# Nanobody substitutions against a HigA family antidote protein

The target was an addiction module antidote protein of the HigA family, from an Alphaproteobacteria bacterium.

Target sequence: MAINRKDLDAGVVDFAGLVSGEKIAPIHPGEILGEMIRSRNITPYRVAKDTKMPLTRLTAILGGSRAITADTSIRLGKYFGQGPAFWLNLQAAYGIRKALADEDAFQGIEPLVESG

Starting nanobody (numbered sequentially, as is the target): EVQLQASGGGFVQPGGSLRLSCAASGSTPSRFAVGWFRQAPGKEREFVSAIIFGRRDWSYYADSVKGRFTISRDNSKNTVYLQMNSLRAEDTATYYCAPDGAMDDDDDAKYWGQGTQVTVSS

Predicted complex (target, then binder):
Amino acid sequence: MAINRKDLDAGVVDFAGLVSGEKIAPIHPGEILGEMIRSRNITPYRVAKDTKMPLTRLTAILGGSRAITADTSIRLGKYFGQGPAFWLNLQAAYGIRKALADEDAFQGIEPLVESG
Amino acid sequence: EVQLQASGGGFVQPGGSLRLSCAASGSTPSRFAVGWFRQAPGKEREFVSAIIFGRRDWSYYADSVKGRFTISRDNSKNTVYLQMNSLRAEDTATYYCAPDGAMDDDDDAKYWGQGTQVTVSS
Repeated sequence: MAINRKDLDAGVVDFAGLVSGEKIAPIHPGEILGEMIRSRNITPYRVAKDTKMPLTRLTAILGGSRAITADTSIRLGKYFGQGPAFWLNLQAAYGIRKALADEDAFQGIEPLVESG
Repeated sequence: EVQLQASGGGFVQPGGSLRLSCAASGSTPSRFAVGWFRQAPGKEREFVSAIIFGRRDWSYYADSVKGRFTISRDNSKNTVYLQMNSLRAEDTATYYCAPDGAMDDDDDAKYWGQGTQVTVSS
């Protein structure tokens, strides 16, 4: 199994900490989106207009204070050609990694044991 | 109603510099970005620059001002600045700053406040 640096940068959980105990901080998908917009030399105003979403929704996502919803993921996926679930999947991975940073919150939960 | 107030305009020769400031004049509504816009007489309002607040700030510029204008902020003063260098006659306009919420409204006049005049001439 190979560890991919792009997966680590997208906040996807993998085995990166097995060697040193080092953890990769989760990256809000808005940071990934912001870099994509900048690298294409376009503006959030153009993106919001072309995807027909409120600018405040987009700027809050880019700033990291708002989650990407299914509606937003569909619009961005259509606009950037990535399919409808791409951004929602990044948001979900971020949410899980962020939640798991609170190690105590999930202590003591055991898998269901079934006879059978 | 809270408005962002633009200030720092003036008269300057071509090639000169000005620094505009954008500050709240009261209780500030929640906002995640500040944009600068300008309007010359008889022309449509046009986008100049924006800064989006986050873990790191994202700065954006219209093609006509890239390399000459720089947007920044000072969190301790809750103020956004537009440094305008290498000014040209076509930069002459009234400059406005607005939060991203105002940019969503169709009219958005209630958030634009008073502009600040920038005049570039010999």

All structures and changes in binding described here were computational predictions, and none was measured in the lab.

## Ala33Gln + Asp100Leu

The Ala33Gln + Asp100Leu mutant ranked lower than the starting design, which remained the current lead. In the starting nanobody, Ala33 of CDR1 rested against target Thr59, while Asp100 of CDR3 lay against target Thr56 and Thr59 and hydrogen-bonded to the latter. The mutant could not be placed reliably on the target, so its contacts were unknown. Glutamine needs more room than alanine, and leucine cannot form a side-chain hydrogen bond. Either could have disturbed the fit around Thr59, and this mutant did not separate them.

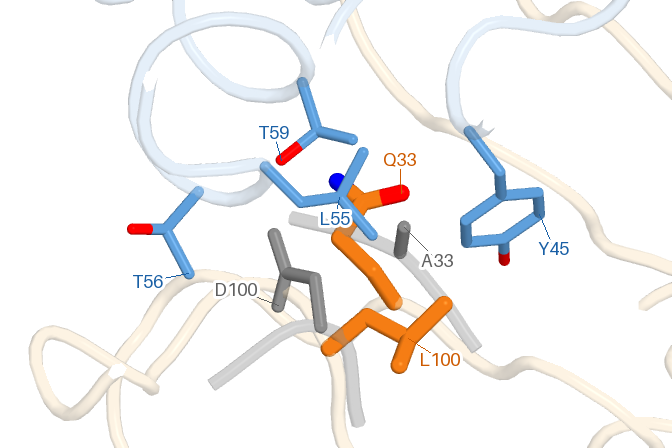
Ala33Gln + Asp100Leu laid onto the earlier design's pose near target Tyr45, Leu55, Thr56 and Thr59, with old side chains in gray, new ones in orange and target residues in blue. Dashes in these pictures mark polar contacts in a single prediction; some don't hold up in repeat predictions, and the text doesn't count them.

## Asp100Trp

Asp100Trp was predicted to be damaging and was set aside. Again, no dependable binding pose emerged. Tryptophan replaced the small carboxylate that had hydrogen-bonded to target Thr59 with a large, mostly nonpolar ring system. Loss of that bond, crowding or both may have been responsible.

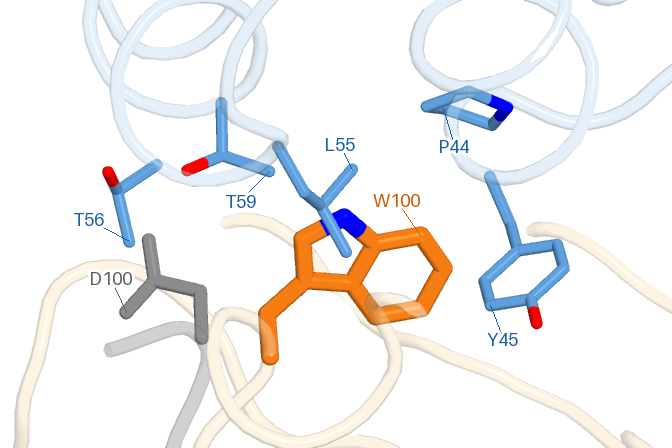
Asp100Trp with target Pro44, Tyr45, Leu55, Thr56 and Thr59.

## Phe32His

Predicted binding was stronger with Phe32His, and this mutant became the current lead. In CDR1, Phe32 had lain against target Thr59, Ala60 and Ser65, and histidine kept only the first two. Binder Asp104 also lost its packing and hydrogen bond with target Thr56. A smaller, more polar ring may have suited this partly polar surface, but the contacts, which only diminished, did not explain the gain.

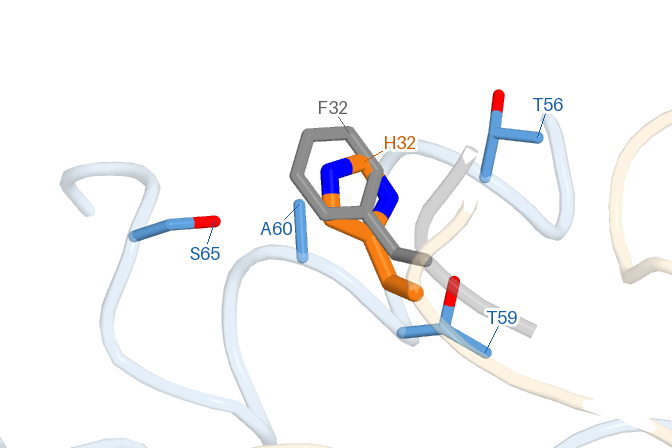
Phe32His with target Thr56, Thr59, Ala60 and Ser65.

## Gly101Ser

Gly101Ser brought a predicted gain and was carried forward alongside His32. This CDR3 position only grazed target Thr56, whether it held glycine or serine, so no new contact accounted for the result. Serine allows fewer backbone conformations than glycine and may have steadied the loop next to Asp100.

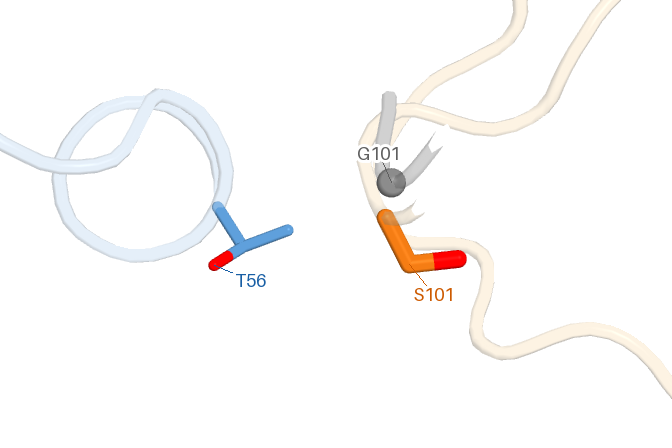
Gly101Ser with target Thr56.

## Phe53Tyr

The Phe53Tyr mutant ranked lower, leaving the current lead unchanged. Both rings at this CDR2 position made only marginal contact with target Gly63, and the added hydroxyl found no partner on the target. Elsewhere, framework Phe37 came to rest against target Tyr45, and binder Arg56 was no longer close to the like charge of target Arg38. Both shifts looked favorable, so the contacts left the loss unexplained.

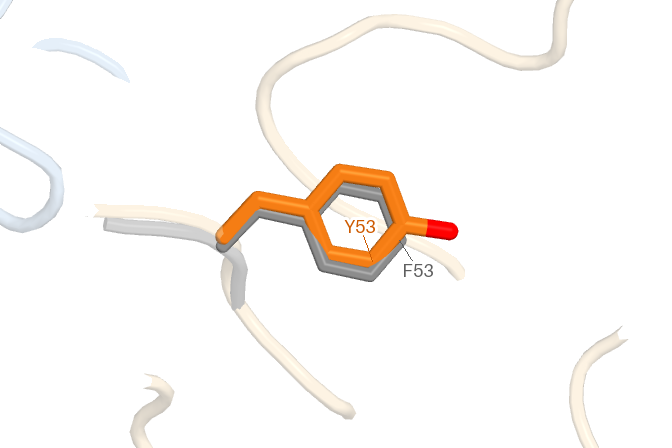
Phe53Tyr, with no target residue close enough to be drawn.

## Trp58Gln + Ser59Leu

Predicted binding was much stronger with Trp58Gln + Ser59Leu, and both CDR2 substitutions entered the current lead. Trp58 had lain across target Glu31, Gly34, Glu35 and Arg38, a largely charged helical face. Gln58 still rested against Arg38, but it also hydrogen-bonded to that residue and to the backbone of target Gly30 and Leu62. Its amide can both donate and accept hydrogen bonds, which plausibly suited this site better than a broad ring. Ser59 had made no consistent target contact, and Leu59 merely brushed Arg38.

Elsewhere, binder Phe37 gained packing against target Tyr45, and binder Asp63 formed a hydrogen bond to target Asn41. Binder Ile52 lost contact with target Pro44, and the like-charge pairing of binder Arg56 with target Arg38 disappeared. The new bonds pointed toward Gln58, but neither substitution was tested alone, so the gain belonged to the pair.

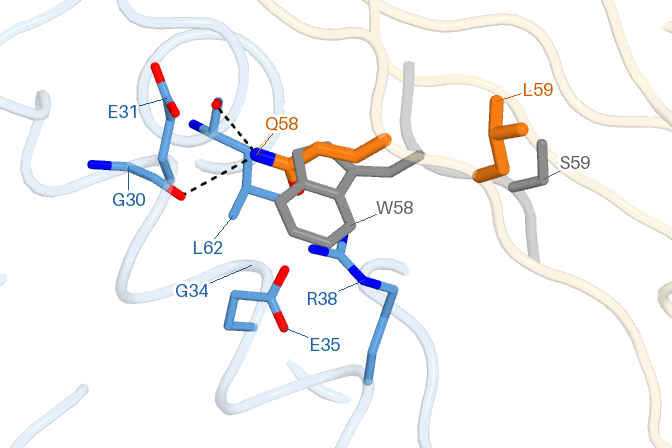
Trp58Gln + Ser59Leu with target Gly30, Glu31, Gly34, Glu35, Arg38 and Leu62.

## Ile52Ala

Ile52Ala produced a predicted loss and was not kept. Ile52 in CDR2 had fitted against target Thr59 and Leu62, whereas alanine made no lasting contact with the target. A new hydrogen bond from the backbone of binder Gly35 to target Tyr45 did not make up the difference. A lone methyl group was probably too short to cover the nonpolar surface of those two residues.

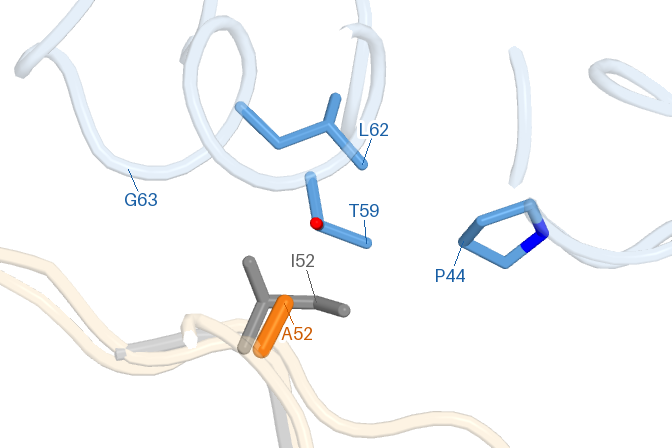
Ile52Ala with target Pro44, Thr59, Leu62 and Gly63.

## Asp100Ser

The Asp100Ser mutant ranked far lower, and aspartate was retained. In the current lead, Asp100 lay against target Leu55, Thr56 and Thr59 and hydrogen-bonded to Thr59. Serine still touched Leu55 and Thr59 but lost both the Thr56 contact and the hydrogen bond. Because a small replacement was damaging too, bulk could not explain every loss at this position. Aspartate's reach and its ability to accept a hydrogen bond from Thr59 offered a likelier common explanation.

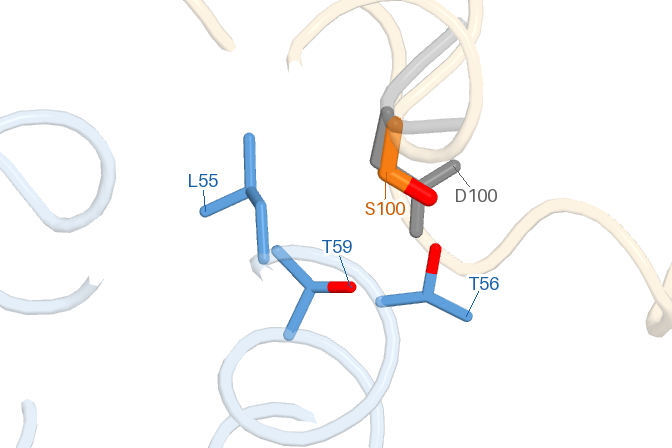
Asp100Ser with target Leu55, Thr56 and Thr59.

## Asp104Tyr

Asp104Tyr was predicted to be tolerated but offered no clear advantage, so the current lead stood. Asp104 in CDR3 had hydrogen-bonded to the backbone of target Leu55, while tyrosine made no persistent target contact. That bond apparently contributed little, in contrast to the interactions of the aspartate at position 100.

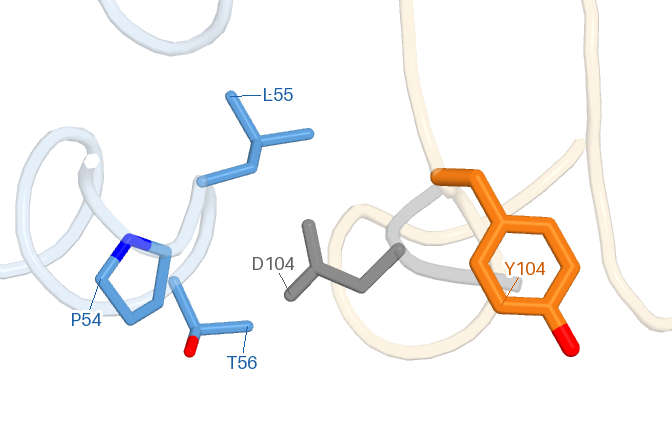
Asp104Tyr with target Pro54, Leu55 and Thr56.

## Gln58Tyr

With Gln58Tyr, predicted binding was much weaker, and the mutant was dropped. Tyrosine lay against target Glu31 and hydrogen-bonded to it, giving up glutamine's bonds to target Arg38 and the backbone of Gly30 and Leu62. Framework Tyr60 also lost its packing against target Ile37. Since Leu59 was present in both designs, this comparison isolated the value of glutamine over tyrosine. Together with the earlier tryptophan, it suggested that the site favored a slender, flexible amide over an aromatic ring.

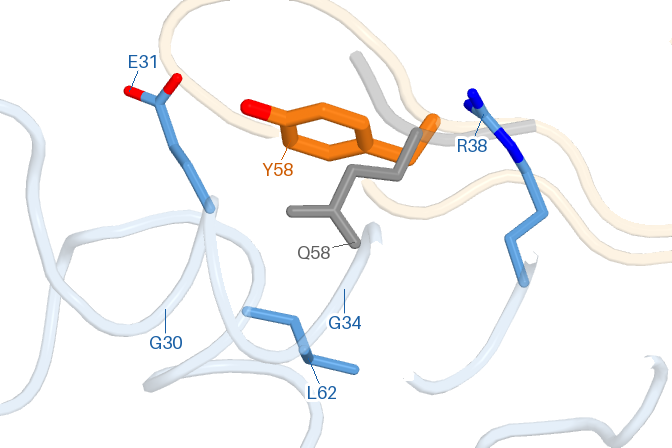
Gln58Tyr with target Gly30, Glu31, Gly34, Arg38 and Leu62.

## Ala50Asp + Ile52Ser

Ala50Asp + Ile52Ser gave a large predicted loss, and neither CDR2 substitution was kept. Ala50 had sat against target Tyr45, but aspartate only skimmed target Pro44. Ser52 traded isoleucine's packing against target Thr59 and Leu62 for glancing contacts with those residues and Pro44. Binder Gln58 also lost its bond to the target Gly30 backbone, and binder Met103 lost its contact with Tyr45. Placing a charge and a hydroxyl against this largely nonpolar patch was probably unfavorable, although each substitution's share remained unknown.

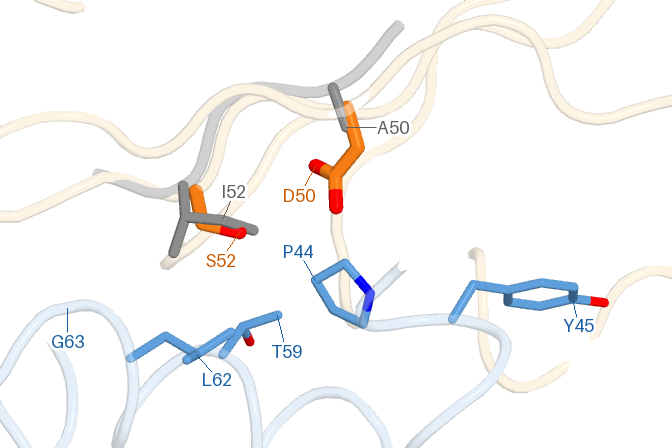
Ala50Asp + Ile52Ser with target Pro44, Tyr45, Thr59, Leu62 and Gly63.

## Ser101Thr

The Ser101Thr mutant ranked about level with the current lead, which kept serine. With its extra methyl group, threonine packed against target Thr56, which serine had only grazed. The closer contact brought no clear benefit, consistent with the idea that position 101 mattered more for loop shape than for touching the target.

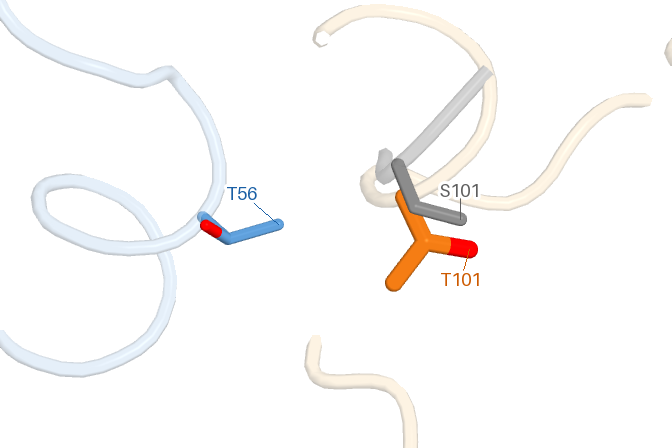
Ser101Thr with target Thr56.

## Ala33Gln

On its own, Ala33Gln was predicted to be damaging and was not adopted. Glutamine lay against target Thr59, as alanine had, without adding a hydrogen bond. Binder Ile52 regained contact with target Pro44, while binder Ala50 lost its contact with target Tyr45. The longer side chain may have shifted the neighboring packing. It could therefore have contributed to the loss with Ala33Gln + Asp100Leu, although that mutant had a different background.

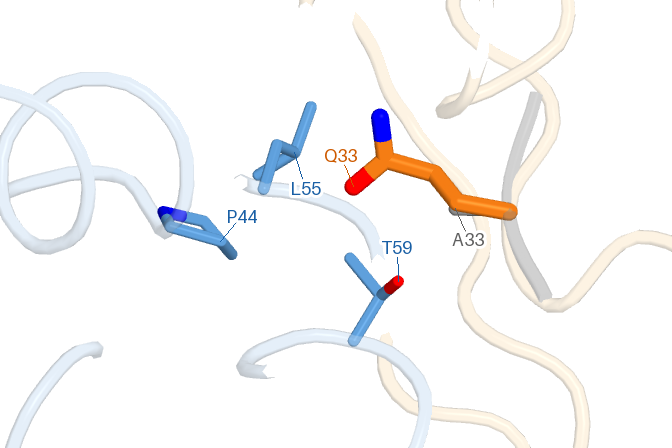
Ala33Gln with target Pro44, Leu55 and Thr59.

## Ile52Val

Predicted binding was essentially unchanged by Ile52Val, and isoleucine stayed. Valine preserved the packing against target Thr59 and Leu62 that alanine had lost, suggesting that a branched nonpolar side chain was sufficient. Binder Gln58 lost its bond to the target Gly30 backbone, and binder Tyr60 lost contact with target Ile37. Each of those contacts had also vanished in a heavily penalized mutant, so neither was likely to explain those penalties alone.

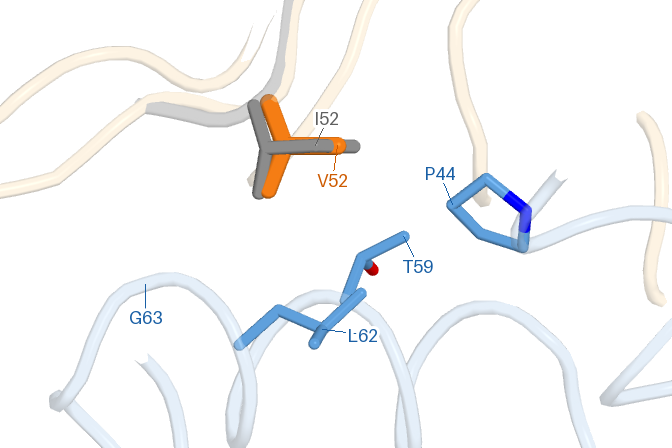
Ile52Val with target Pro44, Thr59, Leu62 and Gly63.

## Met103Pro

Met103Pro was neutral in the predictions and was not carried forward. Met103 in CDR3 had rested against target Tyr45 and Leu55, whereas proline made no regular target contact. Binder Asp104 also lost its hydrogen bond to the Leu55 backbone. This stretch of the loop seemed to contribute less than its contacts implied, unless proline's rigidity offset their loss.

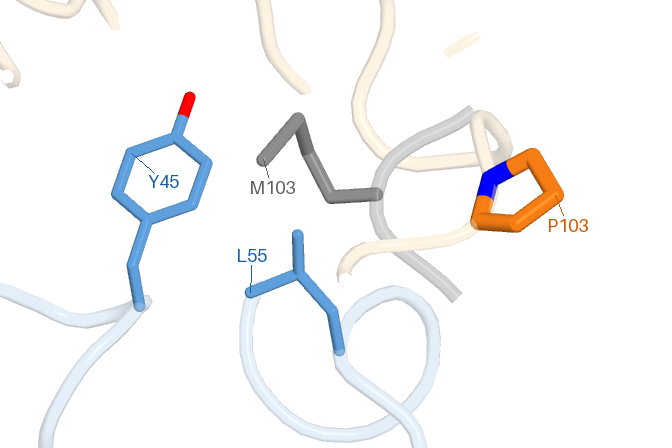
Met103Pro with target Tyr45 and Leu55.

## Asp104Glu

The Asp104Glu mutant ranked about the same as the current lead and did not replace it. The longer glutamate kept the hydrogen bond to the backbone of target Leu55 and added bonds to both the backbone and side chain of target Thr56. Binder Ile52 also regained contact with target Pro44. Adding bonds at position 104 thus mattered as little as removing them had, perhaps because water competed for these polar groups.

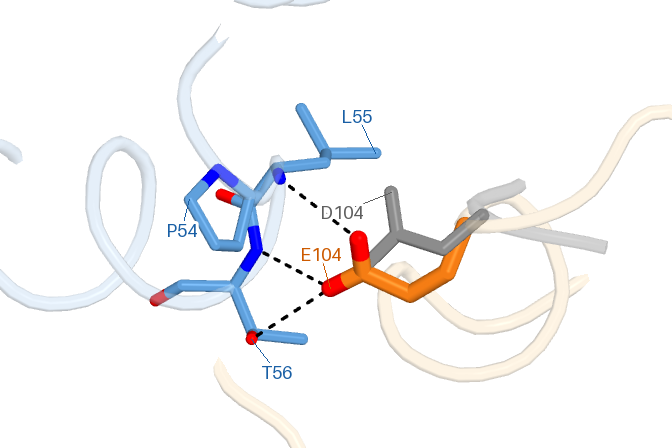
Asp104Glu with target Pro54, Leu55 and Thr56.

## The design with Phe32His + Trp58Gln + Ser59Leu + Gly101Ser

The best design overall carried these four substitutions. It ranked far higher than the starting nanobody, and its interface was modelled with confidence.

Final sequence: EVQLQASGGGFVQPGGSLRLSCAASGSTPSRHAVGWFRQAPGKEREFVSAIIFGRRDQLYYADSVKGRFTISRDNSKNTVYLQMNSLRAEDTATYYCAPDSAMDDDDDAKYWGQGTQVTVSS

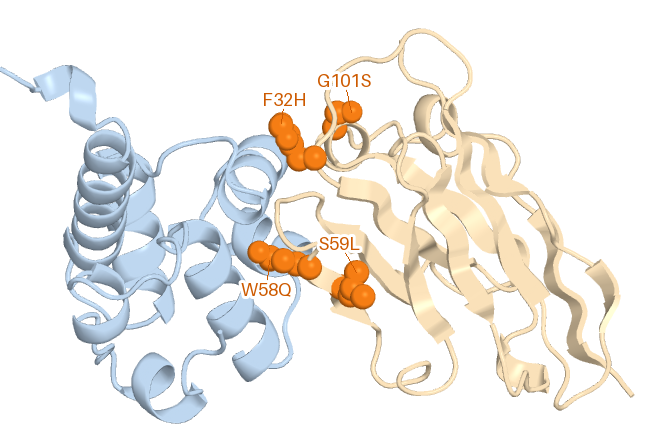
The whole final complex, with the target in pale blue, the binder in pale orange and the side chains that differ from the start as orange spheres.

## What the predictions favored against this target

Target Thr59 was central to the modelled interface, touching binder positions 32, 33, 52 and 100. Around it, the predictions favored histidine over phenylalanine at 32, alanine over glutamine at 33, isoleucine or valine at 52, and a hydrogen-bonding aspartate at 100. At binder position 58, they favored glutamine, which reached target Arg38 and the backbone of Gly30 and Leu62 and was only tested alongside Leu59. Serine or threonine suited position 101.

Binder Phe37, Phe47, Ala50 and Tyr60 covered the target surface around Thr43, Pro44 and Tyr45. Binder Asp63 and Lys66 hydrogen-bonded to target Asn41, and binder Arg55 formed a salt bridge with target Glu31. Of these positions, only 50 was varied, and only in a pair, so their individual importance remained open. Binder positions 103 and 104 tolerated every substitution tried, with no predicted gain.

The predictions argued against replacing binder Asp100, placing an aromatic ring at 58, shrinking 52 to alanine, making 50 and 52 polar together, or adding a hydroxyl to Phe53. Overall, they favored compact nonpolar packing against target Thr59 and Leu62, flanked by well-placed hydrogen bonds from Gln58 and Asp100.